Researcher: The site on this CMP/dCMP-type deaminase domain-containing protein from Katanobacteria mixes aromatic and sulfur-containing side chains with charged ones. How does a nanobody cover the greasy parts while giving the charges suitable partners?

The target is: MTISQNNHINNMKEACWACDSSNCVTKTGCAAVKNGKIILRAWNVILDEDISKVGTDLPERDYSVHAEANLVAKAEKEEVPLDGVVLYSVRYPCLDCARLIYQAGIKEIYYMFDMYTLGNVAEGFFREVGIPVWQISESEVWG

The starting nanobody is: EVQLVESGGGLVQAGGSLRLSCVASGITRRLPFAAWYRQPPGNERDWVATIFSEDISYADSVKGRFTVSRDNAKNTLYLQMNSLEPEDTATYYCWDPFREIWGQGTLVTVSS

A model of the two together, with the target as the first chain:
């Protein structure tokens, strides 16, 4: 295992550990890395205003603020630039988050799990905008 | 494919104990992130406990009575339930929060 691969694995573990802060049943997390250092972490949340609505007409994932969206929002709020960042995400980003990732200037993505039932629909978008996306399998991370 | 199978449920008198098991198959070495939920009859599923790597968290209603542990060699998560009360009656589910996989559940009935 190379030094570079060990850094990717450790960063993906940090994305996994971010999930512990999530109030969702399905948990996702991510970590932004710049110059080899984690500069932000984020996780999915159900806002207090929406907790009672989950499961009444839409599933949890439609009410959750996704981890990637929360990371971009947090970076903006805390004035932390994401240009040149490598993103580590527990799950492959959905298309809406992919657009935010691109707009934020994130240059590269590592993920562990594919999207649940819809598949990796943002794959074409990432290819078109030139953002490389790599999988690190669960077995590679937690072996 | 990954599957979760719960076992160990049954009928128990109030004050008694049970140990539930959740065996994961189709994954490589261990179940590093998992949760226990329970669904009382006629109610929604309630969170019971979560294990995230080395961190274990419990719902207030079970804290001090229930203990989560795991055996990585057997890829098994355990829920030790002590001092059981009739309100603990529920179907207990193992949950993989990343893969969105539920087990089929195991019924626990606590009689007065």
């Amino acid at each position: 295992m190379t030094i570079s691969q060990n850094n990717h694995i450790n960063n993906m573990k940090e994305a996994c550990w971010a999930c512990d802060s999530s109030n969702c049943v399905t948990k996702t997390g991510c970590a932004a890395v710049k110059n080899g250092k984690i500069i932000l972490r984020a996780w999915n949340v159900i806002l207090d205003e929406d907790i009672s609505k989950v499961g009444t007409d839409l599933p949890e994932r439609d009410y959750s603020v996704h981890a990637e969206a929360n990371l971009v929002a947090k970076a903006e709020k805390e004035e932390v630039p994401l240009d040149g960042v490598v993103l580590y995400s527990v799950r492959y980003p959905c298309l809406d988050c992919a657009r935010l990732i691109y707009q934020a200037g994130i240059k590269e993505i590592y993920y562990m799990f594919d999207m649940y039932t819809l598949g990796n629909v943002a794959e074409g978008f990432f290819r078109e905008v030139g953002i490389p996306v790599w999988q690190i399998s669960e077995s590679e991370v937690w072996g | 494919e990954v599957q979760l199978v719960e076992s160990g449920g049954g009928l128990v008198q109030a004050g008694g104990s049970l140990r539930l098991s959740c065996v994961a198959s189709g994954i490589t070495r261990r179940l590093p992130f998992a949760a226990w939920y329970r669904q009382p009859p006629g109610n929604e599923r309630d969170w019971v406990a979560t294990i995230f790597s080395e961190d274990i968290s419990y719902a207030d209603s079970v804290k001090g009575r229930f203990t989560v542990s795991r055996d990585n060699a057997k890829n098994t998560l355990y829920l030790q339930m002590n001092s059981l009360e009739p309100e603990d009656t529920a179907t207990y589910y193992c949950w993989d929060p990343f893969r969105e996989i539920w087990g089929q559940g195991t019924l626990v009935t606590v009689s007065s």

Modeller: Every effect on binding described here is calculated, as are the structures, and none is measured. Each mutant is compared with the template, the best design so far. Numbering runs sequentially along each chain, without an antibody scheme.

Researcher: What do Arg29→Lys in CDR1 and Arg99→Gly in CDR3 do?

Modeller: The mutant is predicted to bind worse. One replacement keeps a positive charge and the other removes a side chain, but neither this nanobody nor the starting one is placed reliably enough for contacts to explain the result.

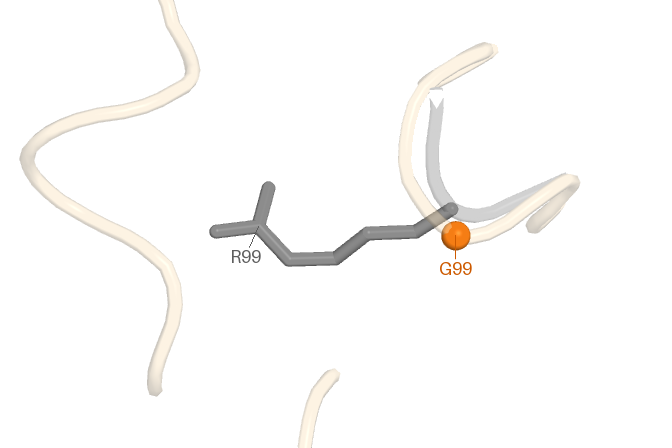
Arg99→Gly, with the old binder laid onto the new pose and no target residue near enough to draw; close-ups show old side chains gray, new ones orange and target residues blue. Dashes in these pictures mark polar contacts in a single prediction; the text follows the consensus of the predictions, so the two can differ.

Researcher: And Ser53→Asn in CDR2?

Modeller: Predicted binding is essentially unchanged. One small polar residue replaces another, the pose remains uncertain, and the template stays.

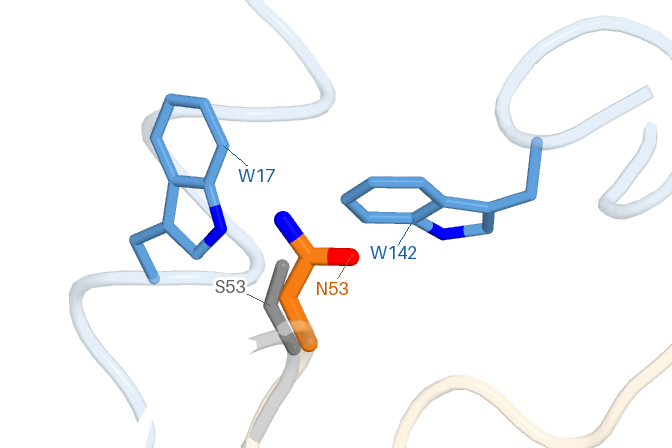
Ser53→Asn with target Trp17 and Trp142.

Researcher: What about Phe98→Gln with Arg99→Gln?

Modeller: The calculation disfavors them. CDR3 trades a ring and a charge for neutral amides, with no dependable structure to show which matters.

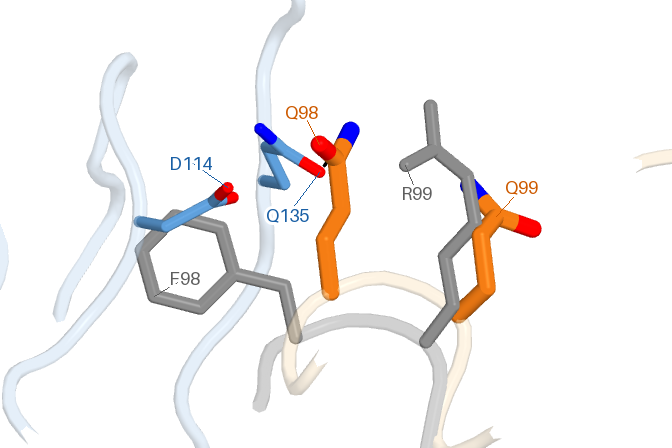
Phe98→Gln and Arg99→Gln with target Asp114 and Gln135, the old binder overlaid on the new pose.

Researcher: Pro32→Asn in CDR1, together with Arg99→Tyr?

Modeller: This mutant is less likely to bind, by the model. Losing proline may loosen the loop, but there are no trustworthy contacts to consult.

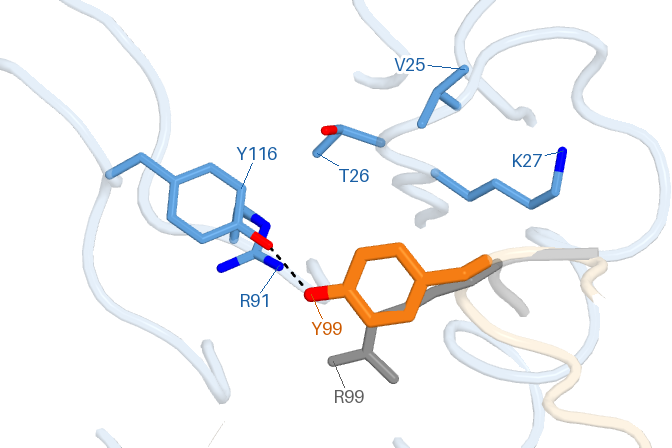
Arg99→Tyr with target Val25, Thr26, Lys27, Arg91 and Tyr116, the old binder overlaid on the new pose.

Researcher: How do Arg99→Glu and Glu100→Asp fare?

Modeller: Predicted binding is worse. They reverse one CDR3 charge and shorten the neighboring acid, and the placement is still unresolved.

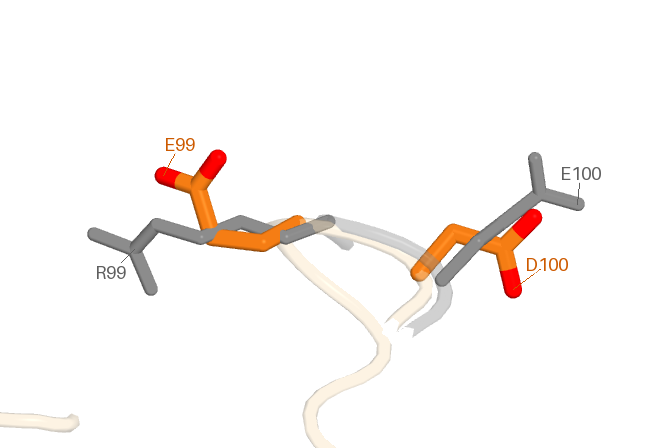
Arg99→Glu and Glu100→Asp, the old binder overlaid on the new pose, with no target residue in drawing range.

Researcher: And Arg30→Trp with Arg99→Trp?

Modeller: They are disfavored by the calculation, so the starting design remains the template. Two large rings yield no clear pose. Every mutant lacking Arg99 also carries another replacement, so its own contribution is unknown.

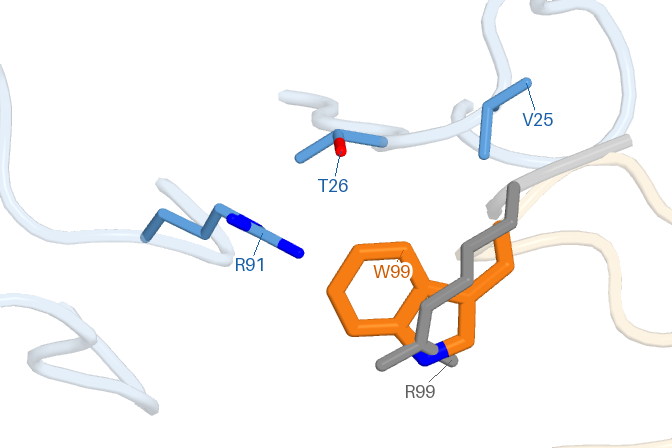
Arg99→Trp with target Val25, Thr26 and Arg91, the old binder overlaid on the new pose.

Researcher: What happens with Arg29→His and Ser53→Asn?

Modeller: The modelled interface improves, and this becomes the template. A defined pose emerges: binder His29 hydrogen-bonds to target Glu138 and rests against it and Ser139, while binder Asn53 only grazes target Trp17 and Trp142. Since Ser53→Asn alone makes little difference, the replacement at 29 probably matters more, though the two may cooperate.

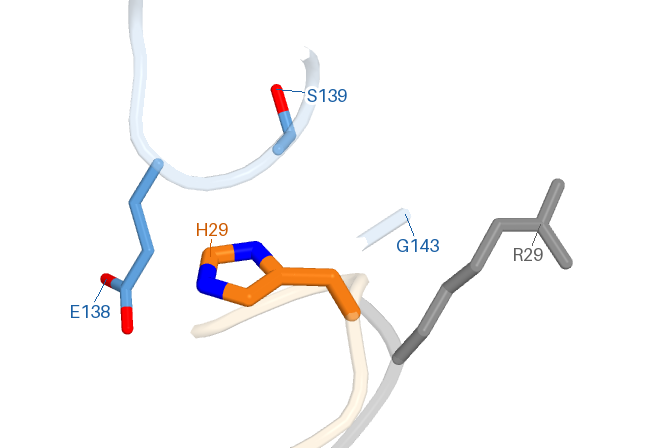
Arg29→His with target Glu138, Ser139 and Gly143.

Researcher: What about Pro32→Arg with Phe33→Met?

Modeller: That mutant is predicted to bind far worse. In the template, Pro32 lies against target Trp142, and binder Phe33 has no consistent partner. With two flexible chains replacing these rings, the pose becomes uncertain, and neither replacement can be blamed alone.

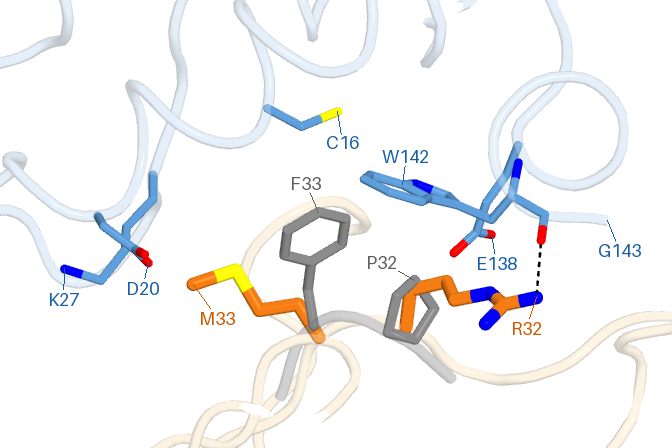
Pro32→Arg and Phe33→Met with target Cys16, Asp20, Lys27, Glu138 and Trp142.

Researcher: And His29→Leu?

Modeller: The modelled interface deteriorates. Leucine's side chain cannot make histidine's hydrogen bond to target Glu138, and no reliable pose remains. A hydrocarbon may suit this polar spot poorly.

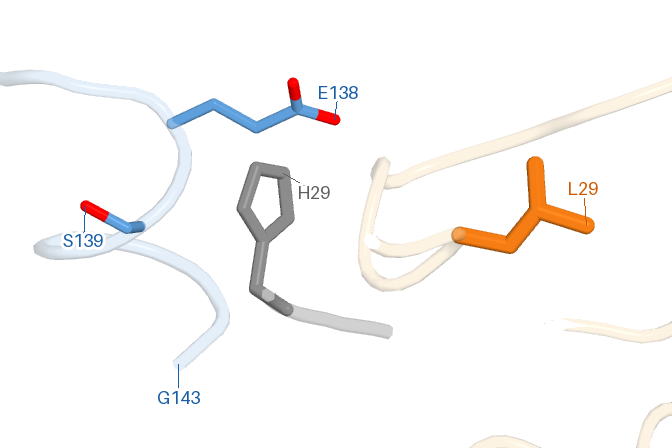
His29→Leu laid onto the earlier pose, with target Glu138, Ser139 and Gly143.

Researcher: How does His29→Ser compare?

Modeller: It is about as likely to bind as the template, by the model, and His29 stays. Serine touches target Ser139 but loses the hydrogen bond to Glu138. That bond therefore seems dispensable here, and a modestly sized polar residue may be enough.

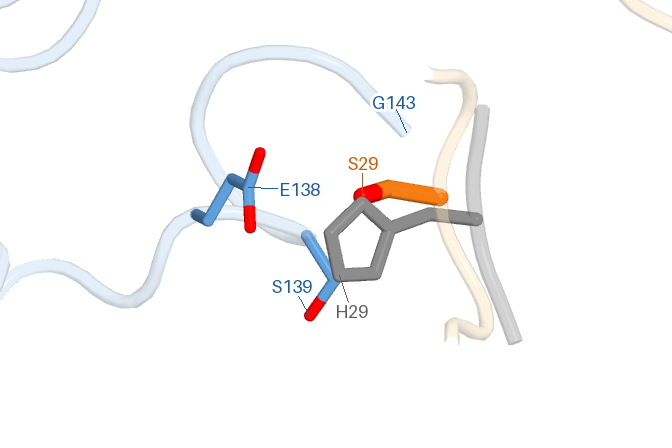
His29→Ser with target Glu138, Ser139 and Gly143.

Researcher: What does Pro97→Tyr do in CDR3?

Modeller: It is predicted to bind worse. Proline sits against target Lys27, and its backbone hydrogen-bonds to target Arg91. With tyrosine the nanobody has no settled position, perhaps because the loop needs proline's compact, constrained shape.

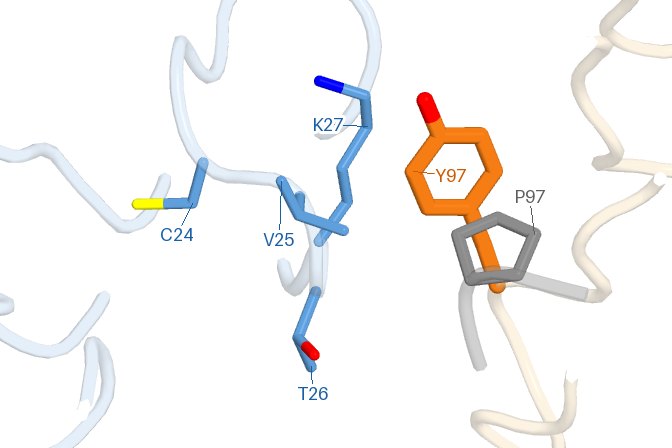
Pro97→Tyr laid onto the earlier pose, with target Cys24, Val25, Thr26 and Lys27.

Researcher: And Pro32→Tyr?

Modeller: The calculation strongly disfavors it. Proline's contact with target Trp142 gives way to an uncertain pose. Proline rings often pack well against tryptophan, and this single replacement suggests that a bigger aromatic cannot reproduce the fit or the backbone shape.

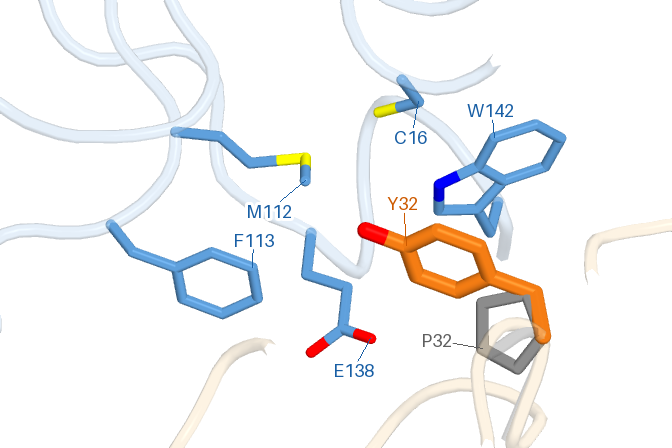
Pro32→Tyr laid onto the earlier pose, with target Cys16, Met112, Phe113, Glu138 and Trp142.

Researcher: What about Arg30→Gln with Pro32→Phe?

Modeller: Binding is less likely, by the model. Both original residues lean on target Trp142, and the mutant cannot be placed with confidence. This fits a preference for proline at 32 without isolating it.

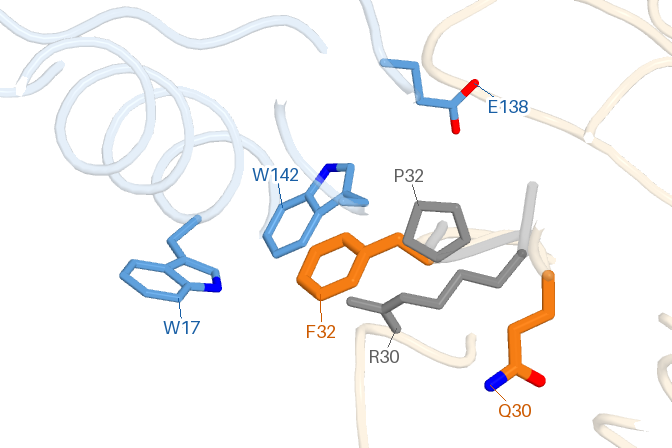
Arg30→Gln and Pro32→Phe with target Trp17, Glu138 and Trp142.

Researcher: And Phe98→Trp?

Modeller: This mutant is predicted to bind far better and becomes the template. Phenylalanine contacts target Cys19, Val90, Met112 and Phe113, with a backbone hydrogen bond to Arg91. Tryptophan keeps all of these and also reaches target Cys16, Glu138 and Trp142, so its larger ring probably fills this mostly hydrophobic pocket more completely.

Elsewhere, binder Phe52 gains contact with target Trp142, and binder Asp55 no longer sits near the like charge of target Asp20. Binder Pro97 does give up its backbone hydrogen bond to target Arg91.

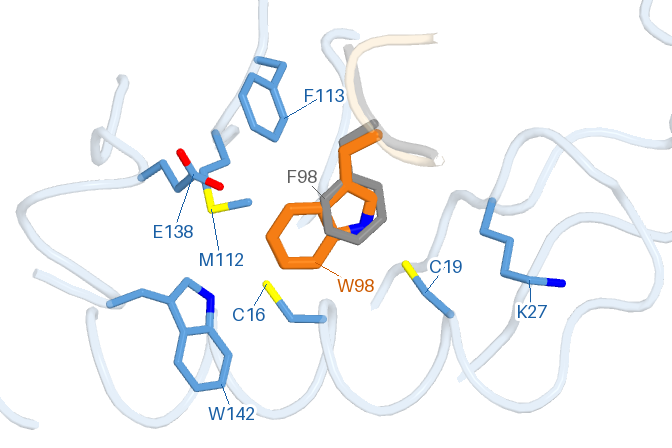
Phe98→Trp with target Cys16, Cys19, Met112, Phe113, Glu138 and Trp142.

Researcher: What follows from Phe33→Lys?

Modeller: The modelled interface deteriorates sharply. In this template, Phe33 lies against target Cys19 and Lys27. Lysine instead forms a salt bridge with target Asp20, but the nanobody shifts. Its His29 leaves target Gly143, its Trp98 leaves target Glu138, and its Glu100 loses a salt bridge with target Arg91. The new charge pair apparently cannot repay those losses.

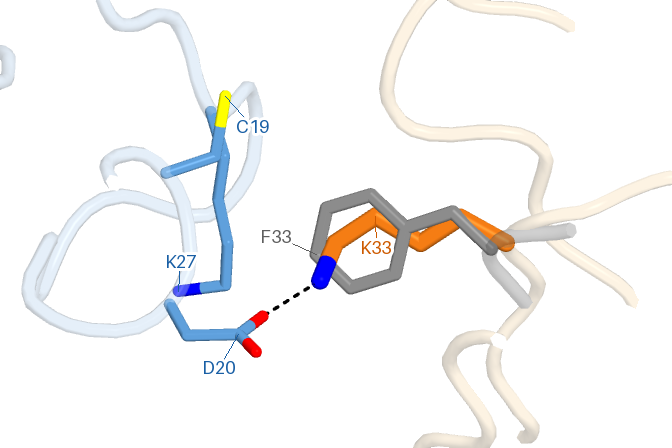
Phe33→Lys with target Cys19, Asp20 and Lys27.

Researcher: How about Ile27→Leu with Pro32→Ala, both in CDR1?

Modeller: Predicted binding is much worse. Either residue at 27 only brushes target Glu138. Alanine keeps proline's contact with target Trp142 but loses Glu138, and binder His29 parts from target Gly143. A looser loop is plausible, though the replacements are not separated.

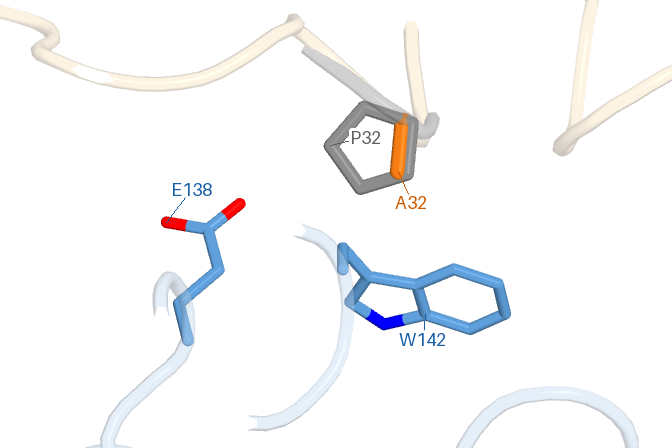
Pro32→Ala with target Glu138 and Trp142.

Researcher: And His29→Ser with Arg30→Gly?

Modeller: The pair is heavily disfavored by the calculation. Serine keeps the hydrogen bond and contact with target Glu138 but loses Ser139 and Gly143. Binder position 30 swaps a glancing touch on target Trp142 for one on Glu138, which binder Trp98 no longer reaches. Serine's neutrality on the earlier template casts suspicion on flexible glycine, but the changed background leaves that uncertain.

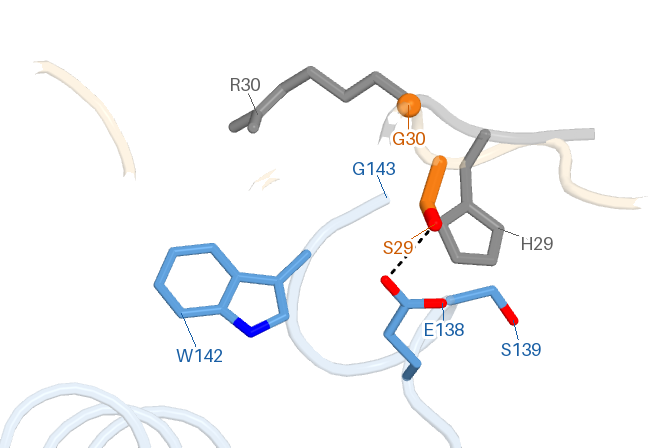
His29→Ser and Arg30→Gly with target Glu138, Ser139, Trp142 and Gly143.

Researcher: What does Trp95→Leu do in CDR3?

Modeller: It is predicted to bind worse. Tryptophan covers target Val25 and hydrogen-bonds to its backbone. Leucine is smaller, has no side-chain donor and scarcely reaches that valine. The salt bridge from binder Glu100 to target Arg91 also disappears.

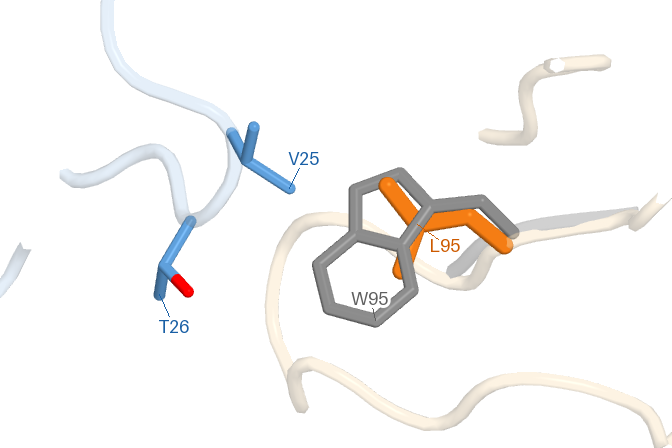
Trp95→Leu with target Val25 and Thr26.

Researcher: Which design is best overall?

Modeller: The one carrying Arg29→His, Ser53→Asn and Phe98→Trp. It is predicted to bind far better than the start, with a confidently modelled interface.

Its sequence is: EVQLVESGGGLVQAGGSLRLSCVASGITHRLPFAAWYRQPPGNERDWVATIFNEDISYADSVKGRFTVSRDNAKNTLYLQMNSLEPEDTATYYCWDPWREIWGQGTLVTVSS

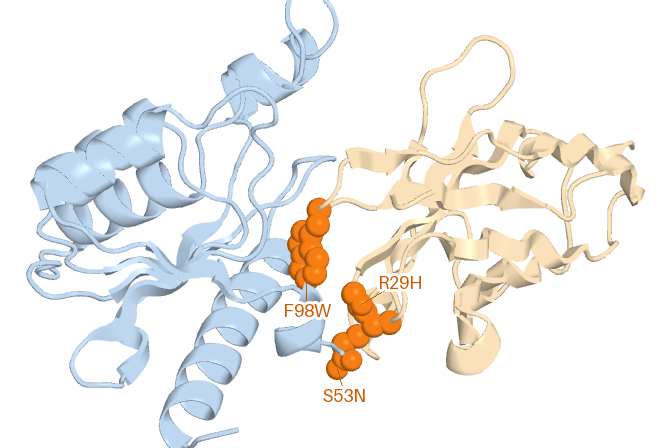
The final complex, with the target pale blue, the binder pale orange and side chains that differ from the start as orange spheres.

Researcher: So what does this target want from a binder?

Modeller: The predictions favor tryptophan at 98, filling the pocket around target Cys19, Met112 and Phe113, and at 95, where it both packs and hydrogen-bonds at target Val25. They also favor Pro32 against target Trp142, Phe33 and Pro97 against target Lys27, and a polar residue such as histidine at 29 beside target Glu138.

Around these, the best model pairs binder Arg99 with target Glu138 and binder Glu100 with target Arg91 in salt bridges. Binder Phe52 meets target Trp17 and Trp142, while framework Tyr37 and Trp102 cover target Val25, though no mutant isolates these roles.

The calculations argue against leucine at 29 or 95, tyrosine in place of either proline, and a lysine at 33 that gains a salt bridge at the expense of the surrounding packing.